# Recognizing a glutaredoxin surface with a helical minibinder

The site on this glutaredoxin family protein from Pseudomonadota places acidic and basic side chains beside exposed aromatic and aliphatic ones. A binder has to cover the nonpolar groups while compensating any charges that it deprives of water.

Target sequence: MIQLTLYGRAYCHLCDDMKVALEPFRRDFSFVLHEVDVDSDPVLEGRFGERVPVLLAGTPQTPSEAARELCHYFLDAPAVQAWLAAQTVSD

Starting binder, 68 residues: SPYGVRRFARAALRAYRILLRKGRPPDRLMYLMSRYVRAVRAGDRRAARRVLRAVRAFEREVVRNYGR

In silico complex, binder last:
């Protein structure tokens, strides 16, 4: 199962927009979206707060050196499409 | 200015004008402005430059996604 993580915060219009922009991809791909509120942890806020929303490959537990950022602020549809497609033909 | 205030103001105003034209809330921009002011008040040039880079990145994404 493909895993994605969205670092966001409450009352965040761009965060809501990114979630909405991801929904059409569920037509062709099965994935889990982990939503993490950066204000729940000062380390996360320091790391991501100025860049929210941030969409990363993997789970929240994926080591940061292995985590790939797919986009931030706005959904990058071509980048997300290409990455999701690559996951379905891996190995 | 060693904090890049003119560059910050230029990027922030451009992003704001586009958001206003598109009827979009400026909550991300307001967050970045608050972090910039905090850094300048603290005399933290490194933090201010980091936030300047963030607002310029945000401006580019606003232009790319909403156009002129």
């Amino acid at each position: 199962m493909i895993q994605l993580t969205l670092y966001g915060r409450a009352y965040c219009h761009l965060c809501d927009d990114m979630k909405v922009a991801l929904e059409p991809f569920r037509r062709d791909f099965s994935f889990v979206l982990h939503e993490v509120d950066v204000d729940s942890d000062p380390v996360l806020e320091g790391r991501f707060g100025e860049r929210v929303p941030v969409l990363l490959a993997g789970t929240p537990q994926t080591p940061s050196e292995a985590a790939r950022e797919l986009c931030h602020y706005f959904l990058d549809a071509p980048a997300v499409q290409a990455w999701l497609a690559a996951q379905t033909v891996s190995d | 200015s060693p904090y890049g205030v003119r560059r910050f103001a230029r990027a922030a105003l451009r992003a704001y004008r586009i958001l206003l034209r598109k009827g979009r809330p400026p909550d991300r921009l307001m967050y970045l402005m608050s972090r910039y002011v905090r850094a300048v008040r603290a005399g933290d040039r490194r933090a201010a430059r980091r936030v300047l880079r963030a607002v310029r990145a945000f401006e580019r994404e606003v232009v790319r996604n909403y156009g002129r």

The binder's second helix lies against target H13, L14 and the loop from G49 to V52, while its third helix runs past target Y73 and F74. Each round edits the working design, the best binder so far, and is compared with it. All structures and binding effects described here are computed, and none is measured.

## 1. Y66→N

With Y66→N, predicted binding is much weaker. Binder Y66, near the end of the third helix, rests against target F74, and the edited binder has no reliably modelled position on the target. A small, polar amide probably cannot replace the broad surface of the ring.

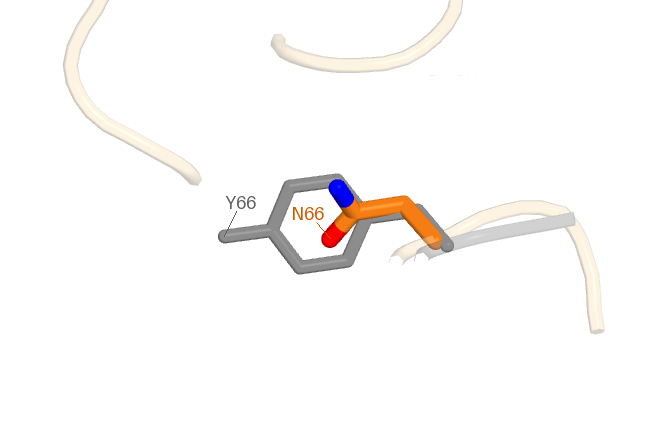
Y66→N, with the old binder overlaid on the new pose (old side chain gray, new orange; target residues are blue in close-ups, though none is near enough here). Throughout, dashed lines are the polar contacts of just the one model drawn; the description keeps to bonds found in a majority of the models.

## 2. R50→K and A54→I

Together, R50→K and A54→I are expected to hurt. In the third helix, binder R50 forms a salt bridge with target E50, while binder A54 only grazes target E50 and Y73. The new complex is uncertain, and either lysine's shorter reach or isoleucine's bulk could be responsible.

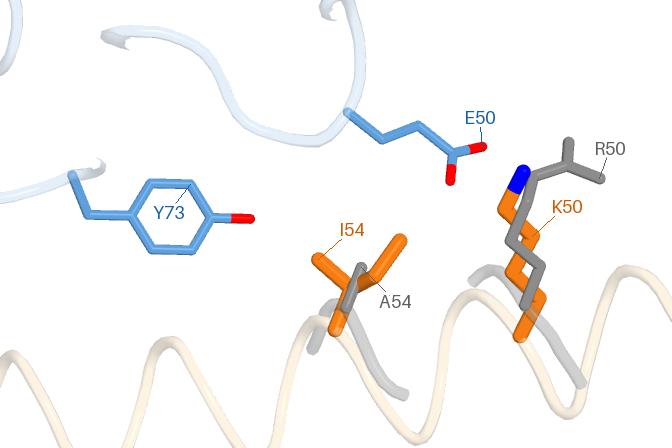
R50→K and A54→I beside target E50 and Y73.

## 3. N65→Q

The edit N65→Q weakens predicted binding. Binder N65 lies against target F74 from the third helix. Glutamine carries the same amide one carbon farther out, so length may matter here, although no dependable pose shows how.

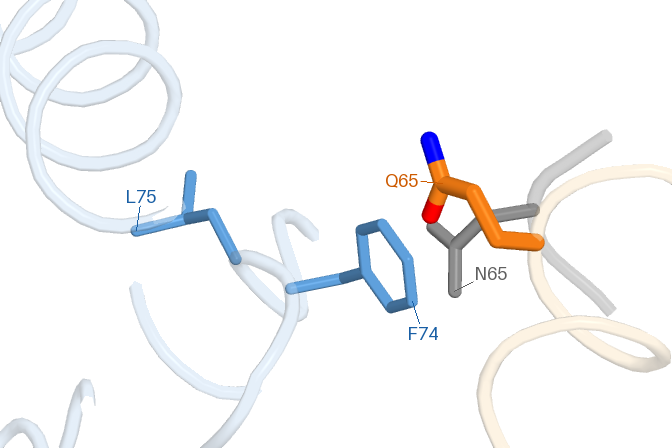
N65→Q with target F74 and L75.

## 4. Y31→D

Y31→D is expected to hurt greatly. From the second helix, binder Y31 covers target R9, G49 and E50 and hydrogen-bonds to target E45. The variant cannot be placed with confidence. Aspartate removes the ring and plausibly brings a repelling charge toward two target carboxylates.

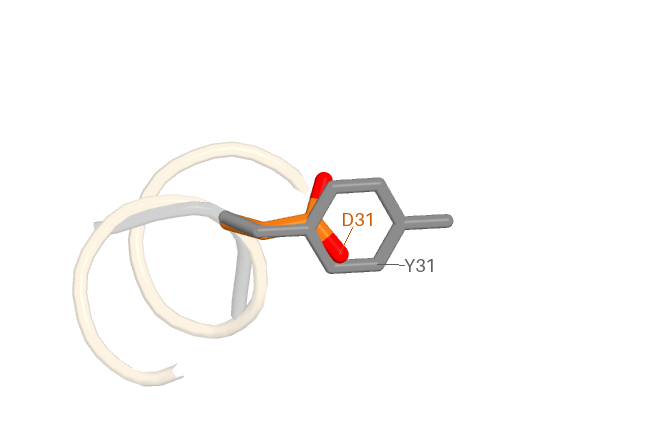
Y31→D, with the old binder overlaid on the new pose.

## 5. R35→K and A57→E

After R35→K and A57→E, predicted binding is stronger, and both enter the working design. In the second helix, binder K35 keeps arginine's salt bridges to target E45 and E50. In the third, binder A57 scarcely reaches target Y73, whereas glutamate hydrogen-bonds to target H72. Binder R50 also gains packing against target E50. The new hydrogen bond may contribute, but neither edit is tested alone.

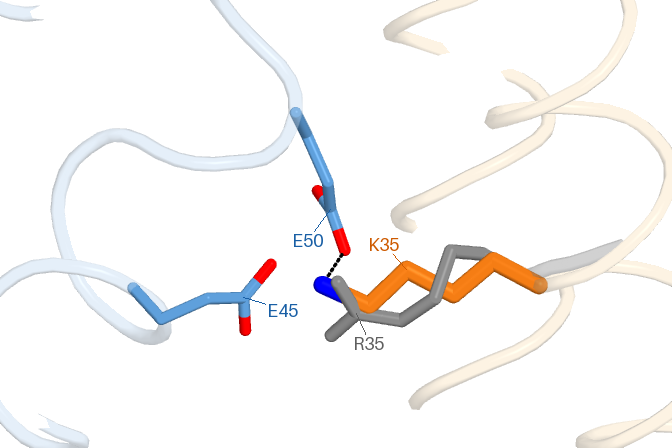
R35→K with target E45 and E50.

## 6. I18→V and E57→W

The pair I18→V and E57→W is expected to help, and both are kept. Binder W57 retains a hydrogen bond to target H72 and adds packing against target H72 and Y73. Binder position 18, in the first helix, makes no lasting target contact with either side chain. The added packing is a tempting explanation, but valine could act through the binder's fold.

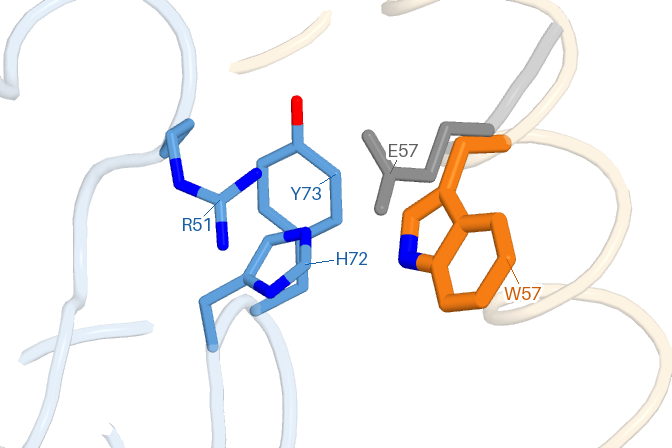
E57→W with target R51, H72 and Y73.

## 7. P25→N and F58→V

Combining P25→N with F58→V makes predicted binding much weaker. Binder P25, in a loop, touches target H13, and binder F58, in the third helix, spans target L14 and Y73. No trustworthy pose emerges. A looser loop and a smaller nonpolar side chain could each be costly.

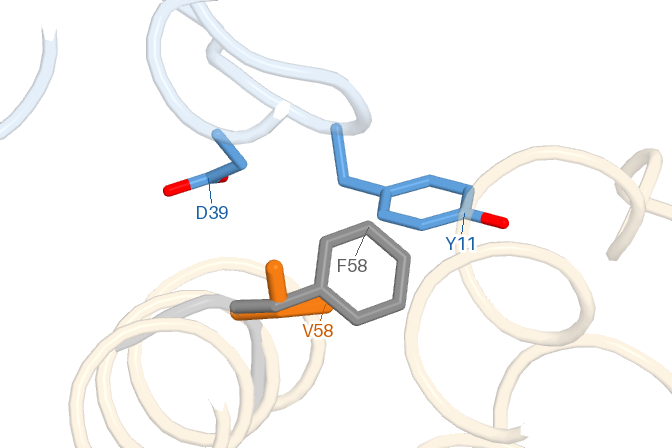
F58→V with target Y11 and D39, the old binder overlaid on the new pose.

## 8. F58→V

On its own, F58→V also weakens predicted binding sharply, so the loop edit is not needed for a large loss. The pose is again unresolved. Valine is hydrophobic but probably too short to bridge target L14 and Y73 as phenylalanine does.

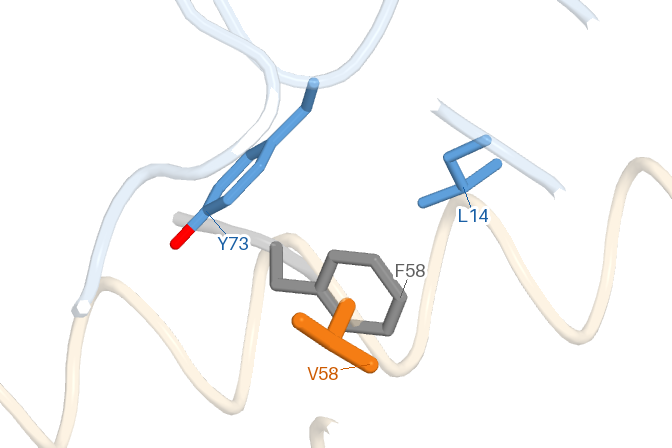
F58→V with target L14 and Y73.

## 9. R50→D and F58→A

Much weaker binding is predicted for R50→D with F58→A. Aspartate reverses the charge that pairs with target E50, and alanine removes the ring that covers target L14 and Y73. Both are plausible liabilities, though the new contacts cannot be assigned reliably.

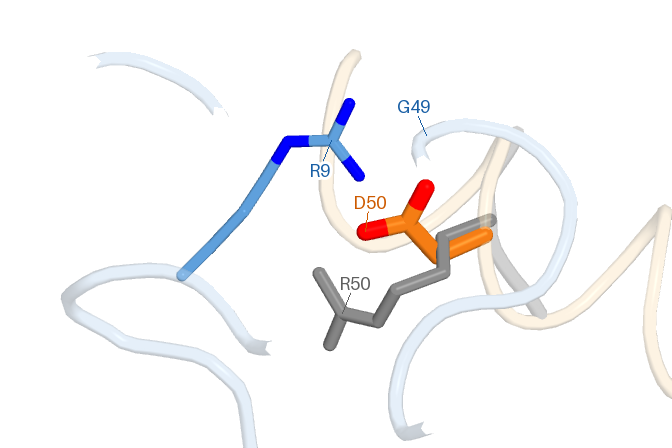
R50→D with target R9 and G49, the old binder overlaid on the new pose.

## 10. D27→H

D27→H is expected to hurt severely. Binder D27, early in the second helix, touches target H13 and hydrogen-bonds to its backbone. A compact carboxylate is a good partner for a backbone NH. The bulkier histidine, which yields no settled pose, probably cannot reproduce that fit.

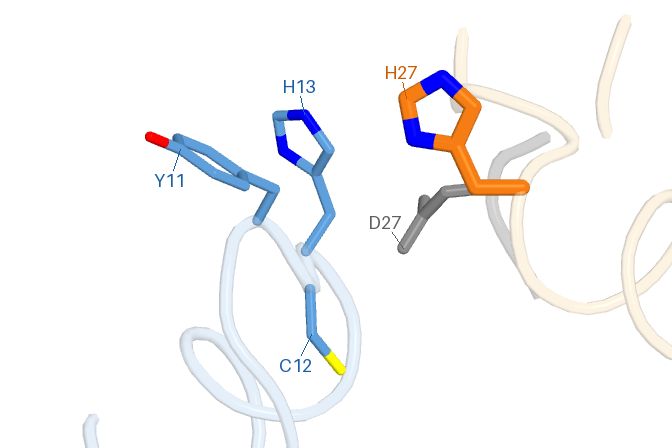
D27→H with target Y11, C12 and H13.

## 11. L32→K and E61→S

With L32→K and E61→S, predicted binding is far weaker. Binder L32, in the second helix, leans on target E50. Lysine instead hydrogen-bonds to that residue's backbone and to target Y73, which it also lies against. In the third helix, binder S61 keeps glutamate's contact with target F74 and adds target Y73.

Elsewhere, binder R28 loses its packing and backbone hydrogen bond with target V52, and binder R50 loses its salt bridge. These losses may outweigh the local gains.

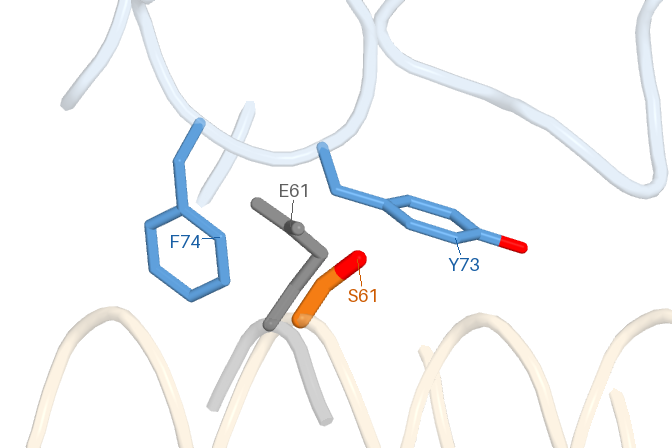
E61→S with target Y73 and F74.

## 12. D27→Y and F58→Y

A large drop in predicted binding follows D27→Y and F58→Y. The first removes the carboxylate that bonds to the backbone of target H13, and the second adds a hydroxyl to the ring facing target L14 and Y73. With two edits and an uncertain pose, the hydroxyl's own effect is unknown.

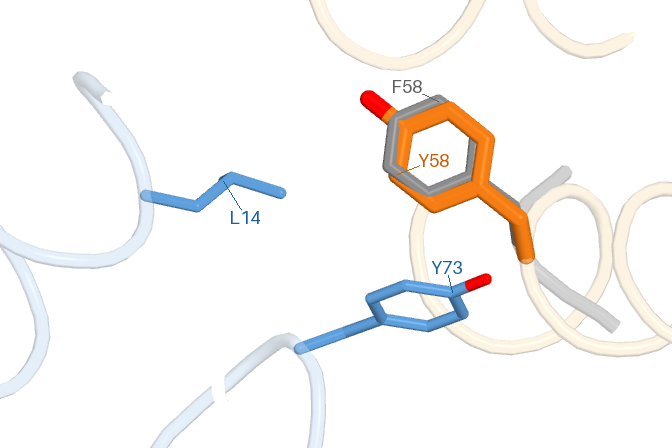
F58→Y with target L14 and Y73.

## 13. D27→F and N65→M

D27→F with N65→M is expected to hurt badly. Phenylalanine cannot make aspartate's hydrogen bond to target H13, and methionine lengthens the side chain beside target F74. No convincing pose is found, as with the earlier single edits at both positions.

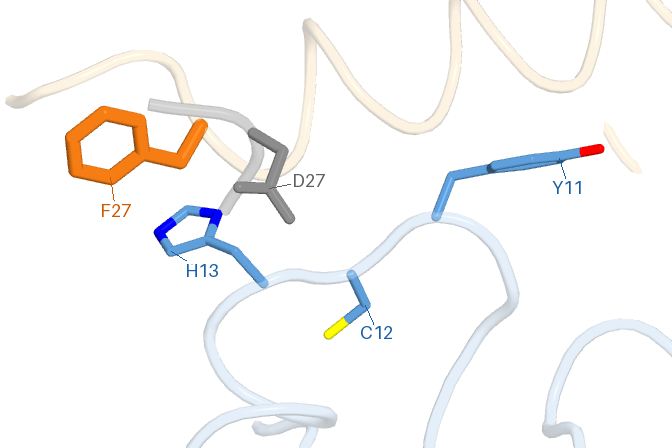
D27→F with target Y11, C12 and H13.

## 14. R28→M

Predicted binding is stronger with R28→M, which joins the working design. Binder R28, in the second helix, contacts target L14, V52 and Y73 and hydrogen-bonds to the target backbone at G49 and V52, but its charge sits close to target R9. Methionine gives up those bonds, keeps the packing and extends it to target E50. Binder Y31 also gains a hydrogen bond to target R9. Relief of charge repulsion seems worth more than the lost bonds.

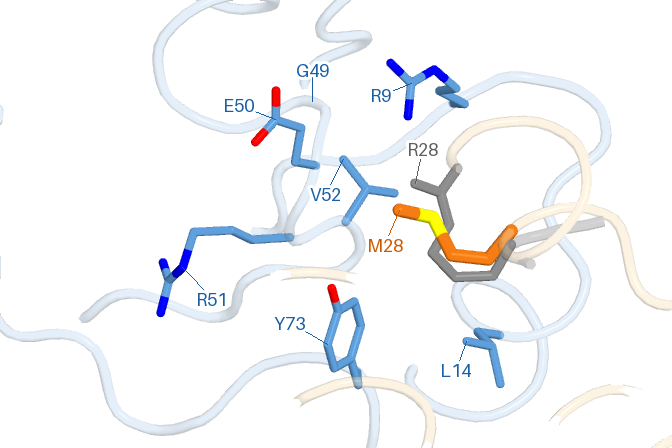
R28→M among target R9, L14, E50, V52 and Y73.

## 15. L32→K

Tried alone, L32→K is expected to hurt. Lysine again trades leucine's packing for hydrogen bonds to target Y73 and the backbone of target E50. Binder M28 exchanges its contacts with target E50 and Y73 for target R9 and C12, and binder Y31 loses its bond to target R9. Although binder A54 now reaches target E50, the disturbance of these neighbors apparently costs more.

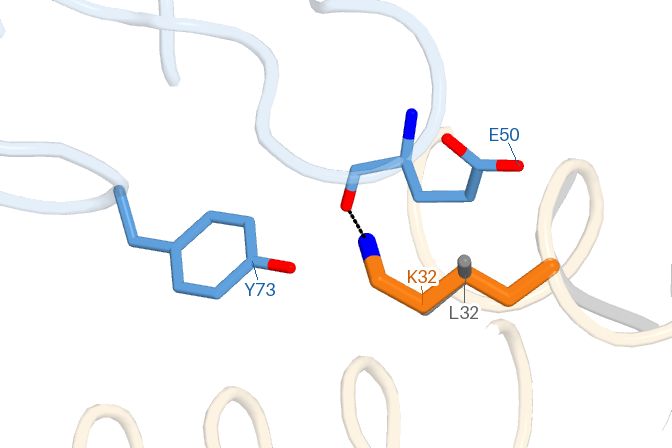
L32→K with target E50 and Y73.

## 16. W57→E

The reversal W57→E strengthens predicted binding and is carried forward. Glutamate keeps the hydrogen bond to target H72 and the contact with target Y73, losing only the packing against H72. The contacts do not explain the gain. The benefit in round 6 may have come from I18→V, or the preference here may have changed with binder M28 in place.

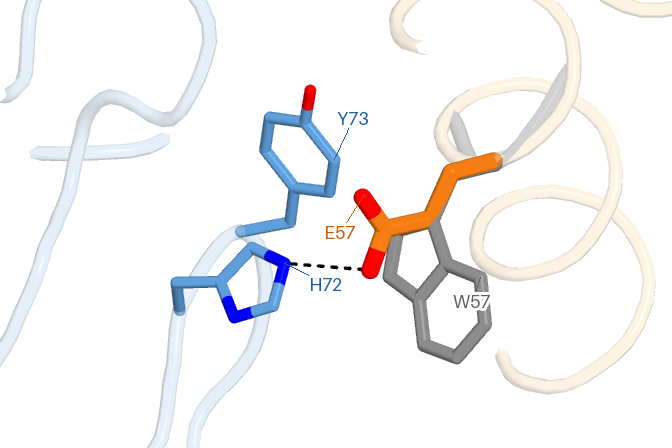
W57→E with target H72 and Y73.

## 17. R24→V and Y31→Q

R24→V and Y31→Q leave predicted binding about the same and are not adopted. Binder loop position 24 swaps a salt bridge with target D17 for contact with target H13. Of tyrosine's partners, binder Q31 keeps only target R9.

Among other shifts, binder Y66 gains a hydrogen bond to target D17, while binder D27 loses one to target H13 and binder M28 leaves target L14. Gains and losses may cancel. The contrast with round 4 suggests that a neutral amide is easier to accommodate here than aspartate.

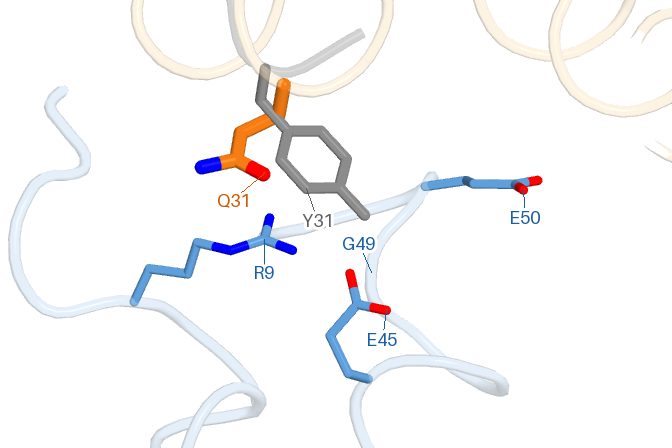
Y31→Q with target R9, E45, G49 and E50.

## 18. E61→D

Little change in binding is predicted for E61→D, and the working design keeps glutamate. Both acids lie against target Y73 and F74, which suggests that this contact tolerates a shorter side chain.

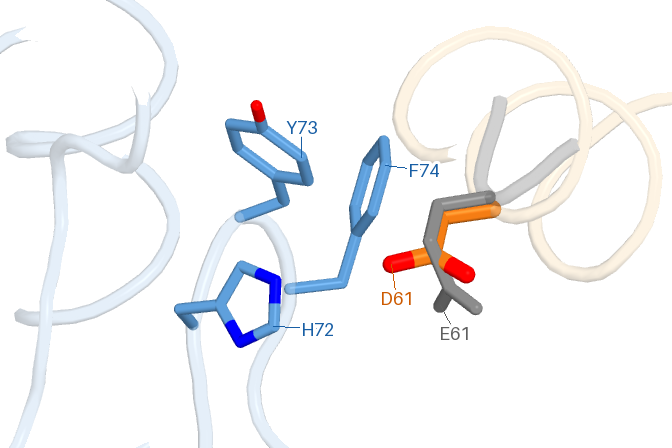
E61→D with target H72, Y73 and F74.

## 19. P25→H and D27→Y

Predicted binding is weaker with P25→H and D27→Y. Binder H25 only brushes target H13, on which proline rests. Binder Y27 touches target Y11 and H13 but lacks aspartate's hydrogen bonds to H13 and its contact with target C12. Some packing appears elsewhere, while binder M28 loses target L14 and binder R50 loses packing against target E50. The new contacts probably fail to repay these losses.

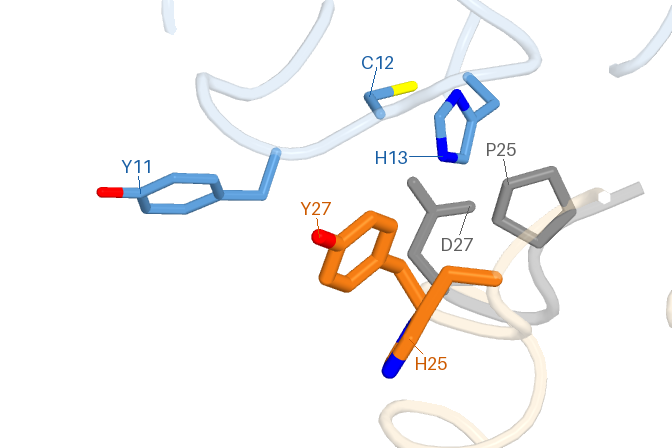
P25→H and D27→Y with target Y11, C12 and H13.

## What this target wants

The best design overall is the working design from round 16. It carries I18→V, R28→M, R35→K and A57→E, has a confidently modelled interface, and is predicted to bind much more strongly than the starting binder.

Final sequence: SPYGVRRFARAALRAYRVLLRKGRPPDMLMYLMSKYVRAVRAGDRRAARRVLRAVREFEREVVRNYGR

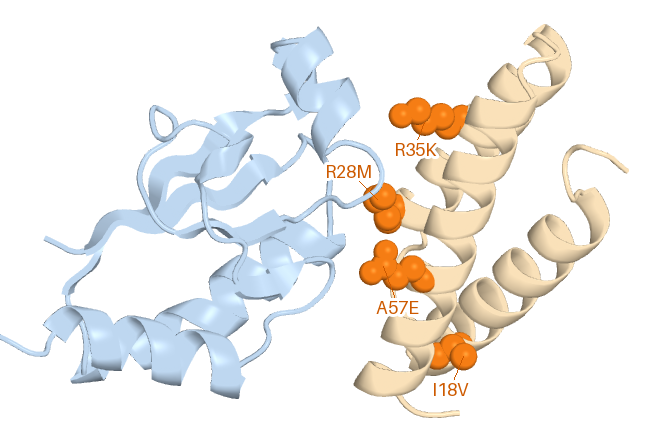
The final complex, with the target pale blue, the binder pale orange and the side chains that differ from the start as orange spheres.

The predictions favor a nonpolar center, with binder M28 and F58 covering target L14 and Y73, and binder Y66 joining V62 and N65 around target F74. Around it they favor well-matched polar groups: a compact acid at binder position 27 for target H13, positive charges at binder positions 35 and 50 for the target's E45 and E50 patch, and glutamate at binder position 57 for target H72. Binder position 31 suits a neutral residue, tyrosine or possibly glutamine, and position 61 accepts either acid.

On the binder, the predictions disfavor shrinking the rings at 58 and 66, placing a ring at 27, lengthening 65, and putting aspartate at 31, lysine at 32 or arginine at 28 beside target R9. An added hydrogen bond or contact is not expected to help when it displaces more valuable ones nearby.